The target is a phage head-tail adapter protein, or possibly one domain of it: MINAGDYNKKISIYQIEEKEDNDGFIAKKKVIVLEAFSKIKTTKGYTLIANGSDFEKAYTNFTIRYSKKVEEAYYNSDRNVYVEYKDKIYTIEYLNNIDEANIELEMQCKRVTK

The starting binder is an antibody Fv: VH: QVQLQESGPGLVKPSETLSLTCTVSGFSIDLDSSHWVRQAPGKGLEWLGVIDISGDTNYNTPFTSRLTISVDTSKNQFSLKLSSVTAADTAVYYCARGNDRKLSHWGQGTLVTVSS VL: EIVLTQSPDFQSVTPKEKVTITCRASQSVGIRFHWYQQKPDQSPKLLIKHISILSSGIPSRFSGSGSGTDFTLTINSLEAEDAATYYCQQGLGLPLTFGQGTKLEIK

Computed backbone of the complex, before any changes:
Amino acid sequence: MINAGDYNKKISIYQIEEKEDNDGFIAKKKVIVLEAFSKIKTTKGYTLIANGSDFEKAYTNFTIRYSKKVEEAYYNSDRNVYVEYKDKIYTIEYLNNIDEANIELEMQCKRVTK
Amino acid sequence: QVQLQESGPGLVKPSETLSLTCTVSGFSIDLDSSHWVRQAPGKGLEWLGVIDISGDTNYNTPFTSRLTISVDTSKNQFSLKLSSVTAADTAVYYCARGNDRKLSHWGQGTLVTVSS
Amino acid sequence: EIVLTQSPDFQSVTPKEKVTITCRASQSVGIRFHWYQQKPDQSPKLLIKHISILSSGIPSRFSGSGSGTDFTLTINSLEAEDAATYYCQQGLGLPLTFGQGTKLEIK
């Protein structure tokens, strides 16, 4: 059961597109997948359940309402999906459609910069 | 169009260090995980290890004491060093990239022979 | 570590026939299960990601299915160019592991 009051943290979910310019340099462009309100939970236990043997590393879980855009970005592209929260940048390491119900997406994320 | 290319010596003497470099074009290596995989002649694929965009490394268990994977983002290159090699380390070595623990792009591979 | 066992090790097949390759994992791997194609003297190529999603540029005669520990790669109408060794791979746990491979040859 979703409690709407718990979704109060604004996040930006995006990918990075790269294009080579005329001089051969690579330019990076942020491409927004979704801006959403999320709940956030930091735990080592989620790593053990979802990702197998990575239990020694801290992960941050962002949970949002189901979004087909996020699901398609994660599964159908060969590019990382990033989450930004208060200038902290994360990658989605595991995406969980809770109970396959299309109600919530749980994103188990690893911090990119320390 | 992403391209990966392995380079390094094709012949290494036993007990020495195998050193390879993967040069990447068409994307920045700091945007995805960088992997090494090898394939002994006539054998299957063996994952060696990864360096992710956070700089964290994970090595396959038999290699934890001998393997180092490093990155040079200024050259868009990542490297493998495997110390104390024996004939059992003779293989084709592939660099690869991917997200979500899958390997979407592979280099052409380079044969490294360990022989006296 | 998670062990992947493919069947068969080798198969000789007539063009246009249906081919099925299976892979069994020693534990459930969720959707972190992928197939690779390696043609002779070439590097591996990602064929199917996340059980059933075709990688870019892969012909629709290829399909993947399965869940839990049991997975299947199907080639509905074999083409001569499909002669290759096929590997399954799990991405749930580190180390990443591959099946032992299934070599397909054309009769």

Residues are numbered sequentially along each chain, not by an antibody scheme. All structures and binding outcomes here come from computation, and none has been measured.

The site mixes charged residues with exposed tyrosines. The heavy chain meets target strand residues, including Glu18, Lys28 and Lys110, and a loop carrying Asp78, Arg79 and Asn80. The light chain lies against target Tyr74, Tyr75 and Asn76 in a helix, and Tyr94 in a strand. The starting Fv serves as the current lead until a mutant outranks it.

Heavy-chain Ser54Met is predicted to bind more weakly than the start and is set aside. In CDR-H2, the serine hydrogen-bonds to the backbone of target Arg111. Methionine is longer and has no hydroxyl, which may explain the loss, although the mutant cannot be placed reliably on the target.

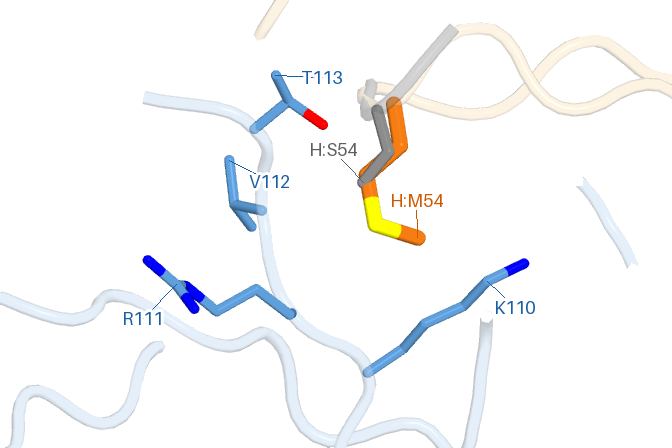
Heavy-chain Ser54Met is shown near target Lys110 to Thr113, with the old side chain gray, the new one orange and target residues blue. In every panel, a dashed line is a polar contact in that particular model; some don't hold up in repeat predictions, and the text doesn't count them.

Light-chain Gly93Ala is predicted to be neutral, so glycine stays. This CDR-L3 residue only grazes target Asn51 and Ser53, and alanine makes no lasting contact. A salt bridge from heavy-chain Arg101 to target Asp54 disappears without evident cost.

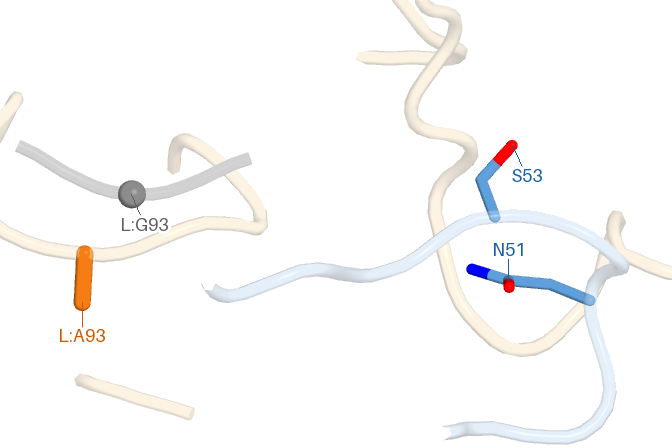
Light-chain Gly93Ala is shown with target Asn51 and Ser53.

Light-chain Ile31Arg is predicted to boost binding, and the mutant becomes the current lead. Both side chains rest against target Tyr75 from CDR-L1, so the local contact does not explain the gain. Changes elsewhere may: heavy-chain Lys102 gains a salt bridge to target Asp78, and heavy-chain Asp32 a hydrogen bond to target Asn80. Heavy-chain Ser54 also switches its backbone partner from target Arg111 to Thr113.

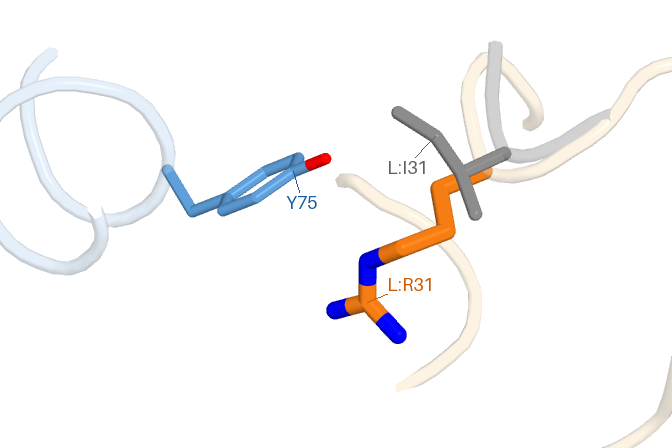
Light-chain Ile31Arg is shown beside target Tyr75.

With heavy-chain Asp52Trp and light-chain Arg32Trp together, predicted binding is far weaker, and neither is kept. Asp52, in CDR-H2, forms a salt bridge with target Lys110. Arg32, in CDR-L1, hydrogen-bonds to target Tyr74 and the Glu93 backbone while leaning on Tyr94. Bulky indoles could disrupt both arrangements, but the mutant's placement is uncertain and the loss cannot be apportioned.

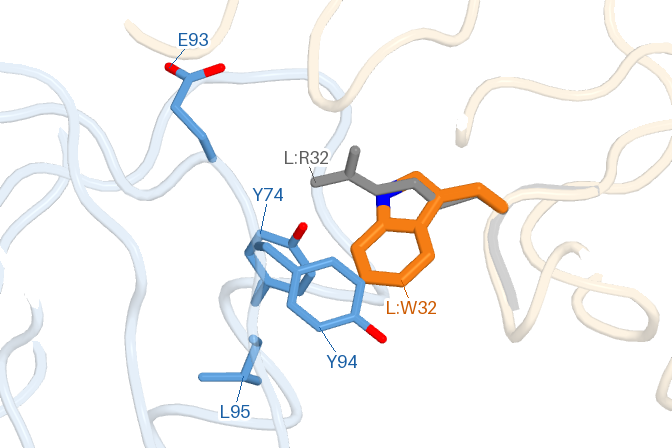
Light-chain Arg32Trp is overlaid on the current lead's pose, with target Tyr74, Glu93, Tyr94 and Leu95.

The framework mutation light-chain Lys49Leu is predicted to be strongly deleterious, so lysine is retained. It lies against target Asn76, hydrogen-bonds to that residue's backbone and pairs with target Asp78. Leucine merely brushes target Tyr75 and Ser77. The Fv shifts, and heavy-chain Arg97 and Lys102 also lose their bonds to Asp78, suggesting that Lys49 helps seat both chains.

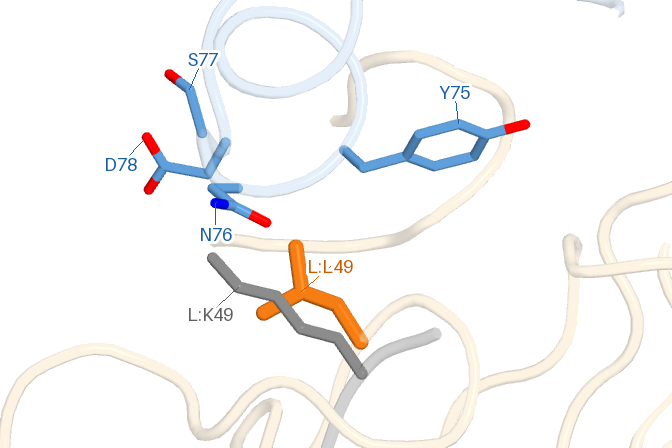
Light-chain Lys49Leu is shown with target Tyr75 to Asp78.

Combining heavy-chain Asp32Asn and Asp52Gln is predicted to diminish binding, and the current lead stands. The hydrogen bond from position 32 in CDR-H1 to target Asn80 and the salt bridge from position 52 to target Lys110 both dwindle to marginal contacts. Neutral amides probably suit this basic patch less well, though their separate effects are unresolved.

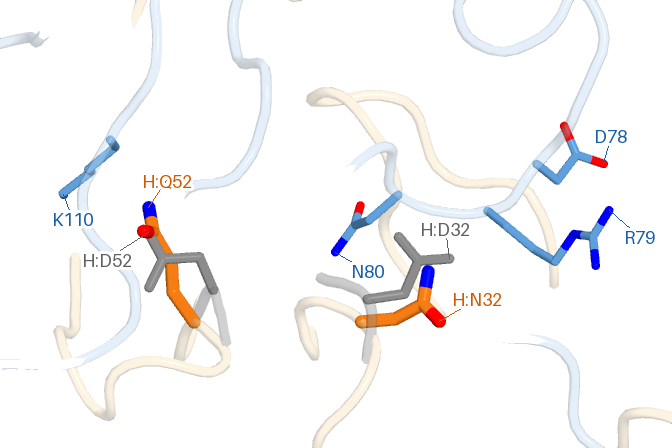
Heavy-chain Asp32Asn and Asp52Gln are shown with target Asp78, Arg79, Asn80 and Lys110.

Heavy-chain Asp100Pro is predicted to bind more tightly and is carried forward. This CDR-H3 position gives up a hydrogen bond to target Tyr74 but stays packed against it. Meanwhile, heavy-chain Asp32 trades its bond to the target Asn80 side chain for a salt bridge with Arg79. Proline may stiffen the loop in a useful shape or spare the cost of burying a carboxylate.

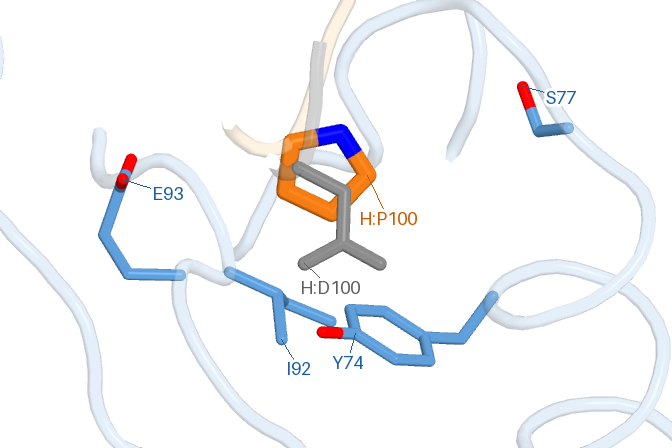
Heavy-chain Asp100Pro is shown with target Tyr74, Ser77, Ile92 and Glu93.

The double mutant heavy-chain Ser54Tyr and Asn99His is predicted to bind much more weakly and is dropped. Tyrosine replaces serine's bond to target Thr113 with bonds to Thr91 and the Lys110 backbone, and packs along Lys110 to Val112, while heavy-chain Ile53 loses contact with Val112. In CDR-H3, histidine surrenders asparagine's hydrogen bonds to target Asp78 and Asn80. New contacts at one position therefore do not guarantee a better interface.

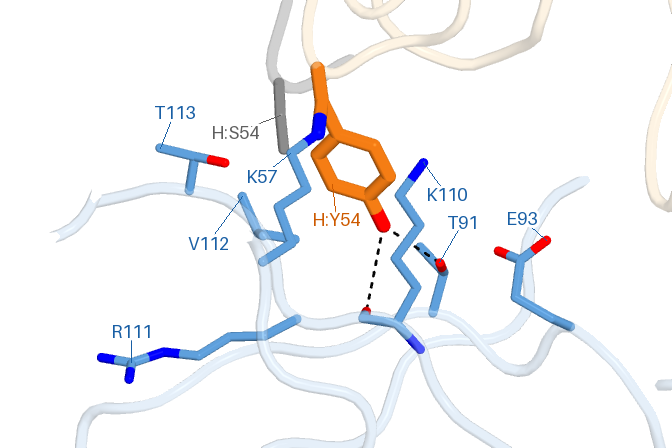
Heavy-chain Ser54Tyr is shown among target residues including Thr91 and Lys110 to Thr113.

Predicted binding is essentially unchanged by heavy-chain Asp30Glu, which is not adopted. Either acid reaches target Lys28 from CDR-H1, so this salt bridge appears to tolerate an extra methylene.

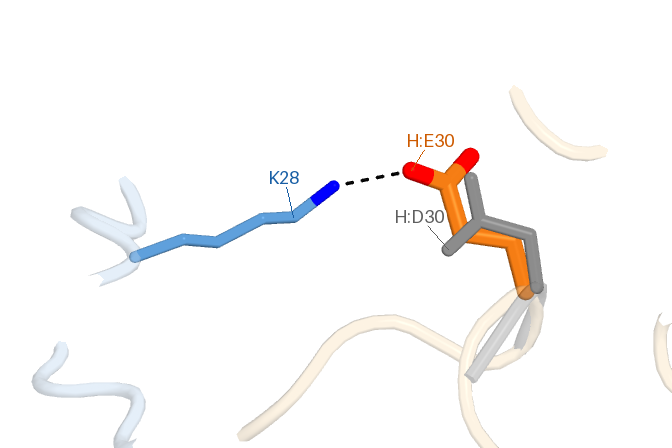
Heavy-chain Asp30Glu is shown beside target Lys28.

Heavy-chain Asp52Trp alone is predicted to be deleterious, and aspartate remains. Tryptophan touches target Lys110 but cannot pair with its charge, and heavy-chain Asp32 loses its salt bridge to target Arg79. Together with the earlier double mutants, this suggests that position 52 needs its carboxylate.

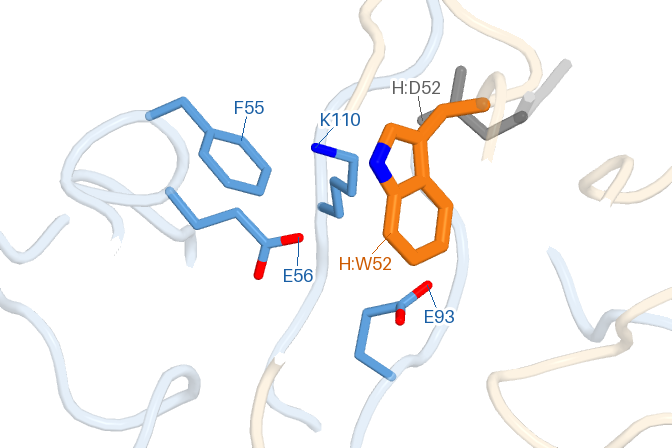
Heavy-chain Asp52Trp is shown with target Phe55, Glu56, Glu93 and Lys110.

Light-chain Arg31Asn with Pro95Leu is predicted to be neutral, leaving the current lead in place. Asparagine hydrogen-bonds to target Tyr75, perhaps making up for arginine's packing. Position 95 in CDR-L3 seems peripheral: proline skims target Ser53, and leucine finds no consistent partner.

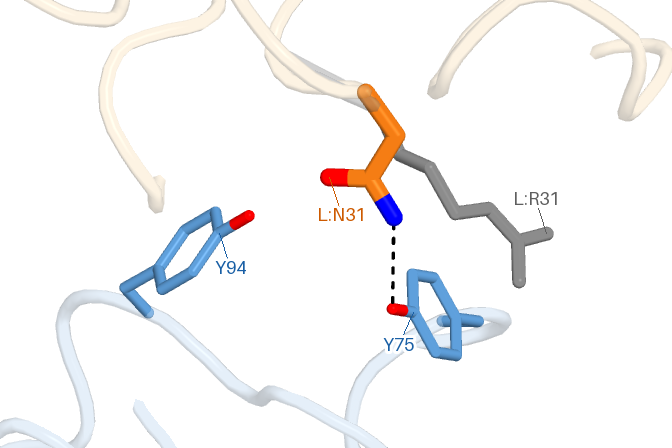
Light-chain Arg31Asn is shown with target Tyr75 and Tyr94.

Pairing heavy-chain Asn99Ser with light-chain Arg32Gly leaves predicted binding about the same, and neither is retained. The smaller residues largely let go of the target's Asp78 to Asn80 loop and of Glu93 and Tyr94, respectively. The Fv shifts, however, and new packing by heavy-chain Leu31, Ile53 and Asp56 may compensate.

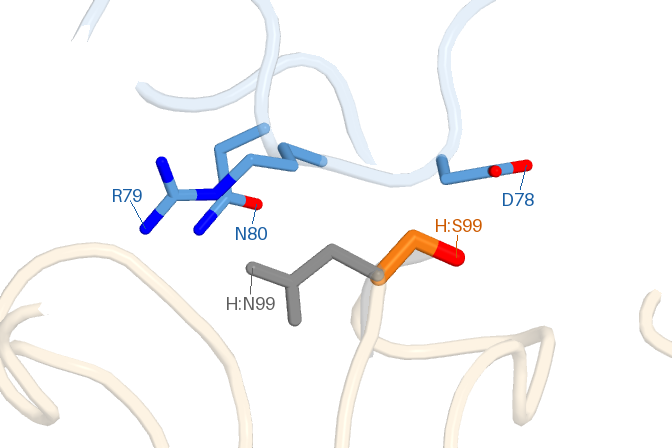
Heavy-chain Asn99Ser is shown with target Asp78, Arg79 and Asn80.

Heavy-chain Asp32Glu plus light-chain Arg32Glu is predicted to bind about as tightly as the current lead, which stays. The heavy-chain glutamate preserves the salt bridge to target Arg79. The light-chain glutamate hydrogen-bonds to target Tyr74 and still lies against Tyr94, so positive charge appears dispensable there.

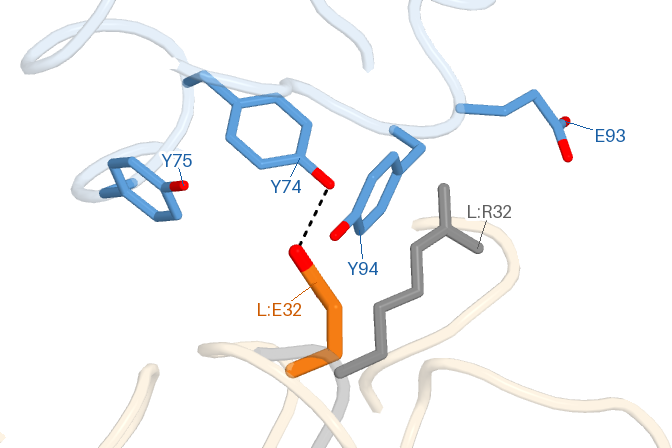
Light-chain Arg32Glu is shown with target Tyr74, Tyr75, Glu93 and Tyr94.

Light-chain Arg32Met with Leu92Phe is predicted to be beneficial, and both enter the current lead. Methionine loses arginine's bond to the target Glu93 backbone but keeps its contact with Tyr94. In CDR-L3, leucine touches target Ile49, whereas phenylalanine packs against Tyr94 and bonds to it through its own backbone. Heavy-chain Arg101 also gains a hydrogen bond to Tyr94. Fuller enclosure of this tyrosine may explain the gain, but neither mutation can be credited alone.

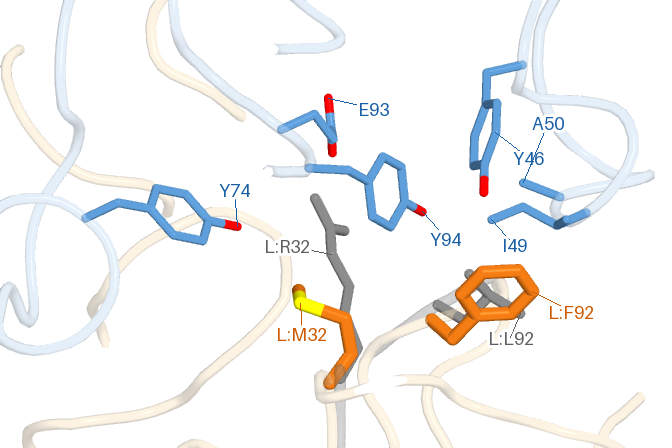
Light-chain Arg32Met and Leu92Phe are shown among target residues including Ile49, Glu93 and Tyr94.

Heavy-chain Asp32Val is predicted to be neutral and is not kept. Valine exchanges the salt bridge with target Arg79 for packing against the same residue, apparently an even trade.

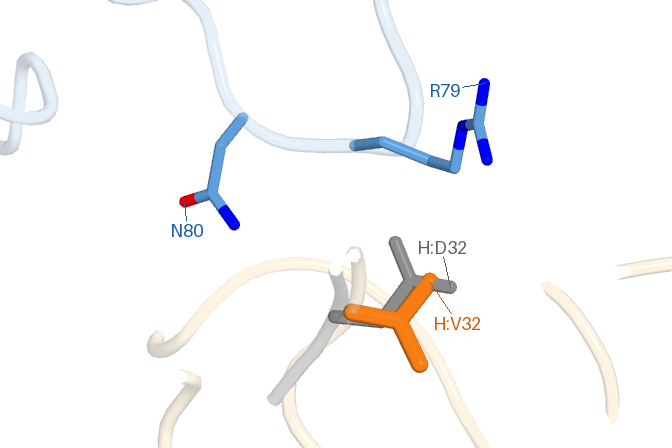
Heavy-chain Asp32Val is shown with target Arg79 and Asn80.

The best design overall carries heavy-chain Asp100Pro and light-chain Ile31Arg, Arg32Met and Leu92Phe, and is predicted to bind far more tightly than the start: VH: QVQLQESGPGLVKPSETLSLTCTVSGFSIDLDSSHWVRQAPGKGLEWLGVIDISGDTNYNTPFTSRLTISVDTSKNQFSLKLSSVTAADTAVYYCARGNPRKLSHWGQGTLVTVSS VL: EIVLTQSPDFQSVTPKEKVTITCRASQSVGRMFHWYQQKPDQSPKLLIKHISILSSGIPSRFSGSGSGTDFTLTINSLEAEDAATYYCQQGFGLPLTFGQGTKLEIK

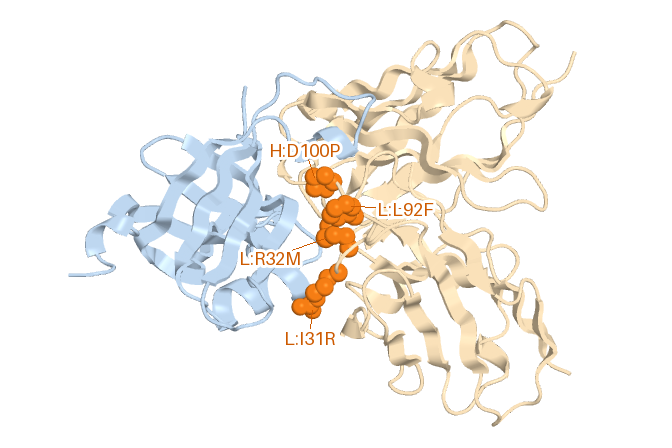
The final complex is shown with the target pale blue, the binder pale orange and side chains that differ from the start as orange spheres.

Against this target, the predictions favor two charge pairs: light-chain Lys49 with target Asp78, and heavy-chain Asp52 with target Lys110. They also favor a small hydrogen-bonding residue at heavy-chain 54 and proline at heavy-chain 100, beside target Tyr74. Target Tyr94 is best served by the nonpolar pair of light-chain Met32 and Phe92, while target Tyr75 prefers arginine to isoleucine at light-chain 31, with asparagine a possible alternative. Heavy-chain Ser28, Leu31 and Ile53 also contact the target in the model, but their preferences are untested.

Heavy-chain 30 accepts either acid, heavy-chain 32 accepts an acid or valine, and light-chain 93 and 95 seem to matter little. The changes to avoid, on these predictions, are removing either key charge, enlarging heavy-chain 52 or 54, and possibly placing tryptophan at light-chain 32 or histidine at heavy-chain 99, although those two appear only in double mutants.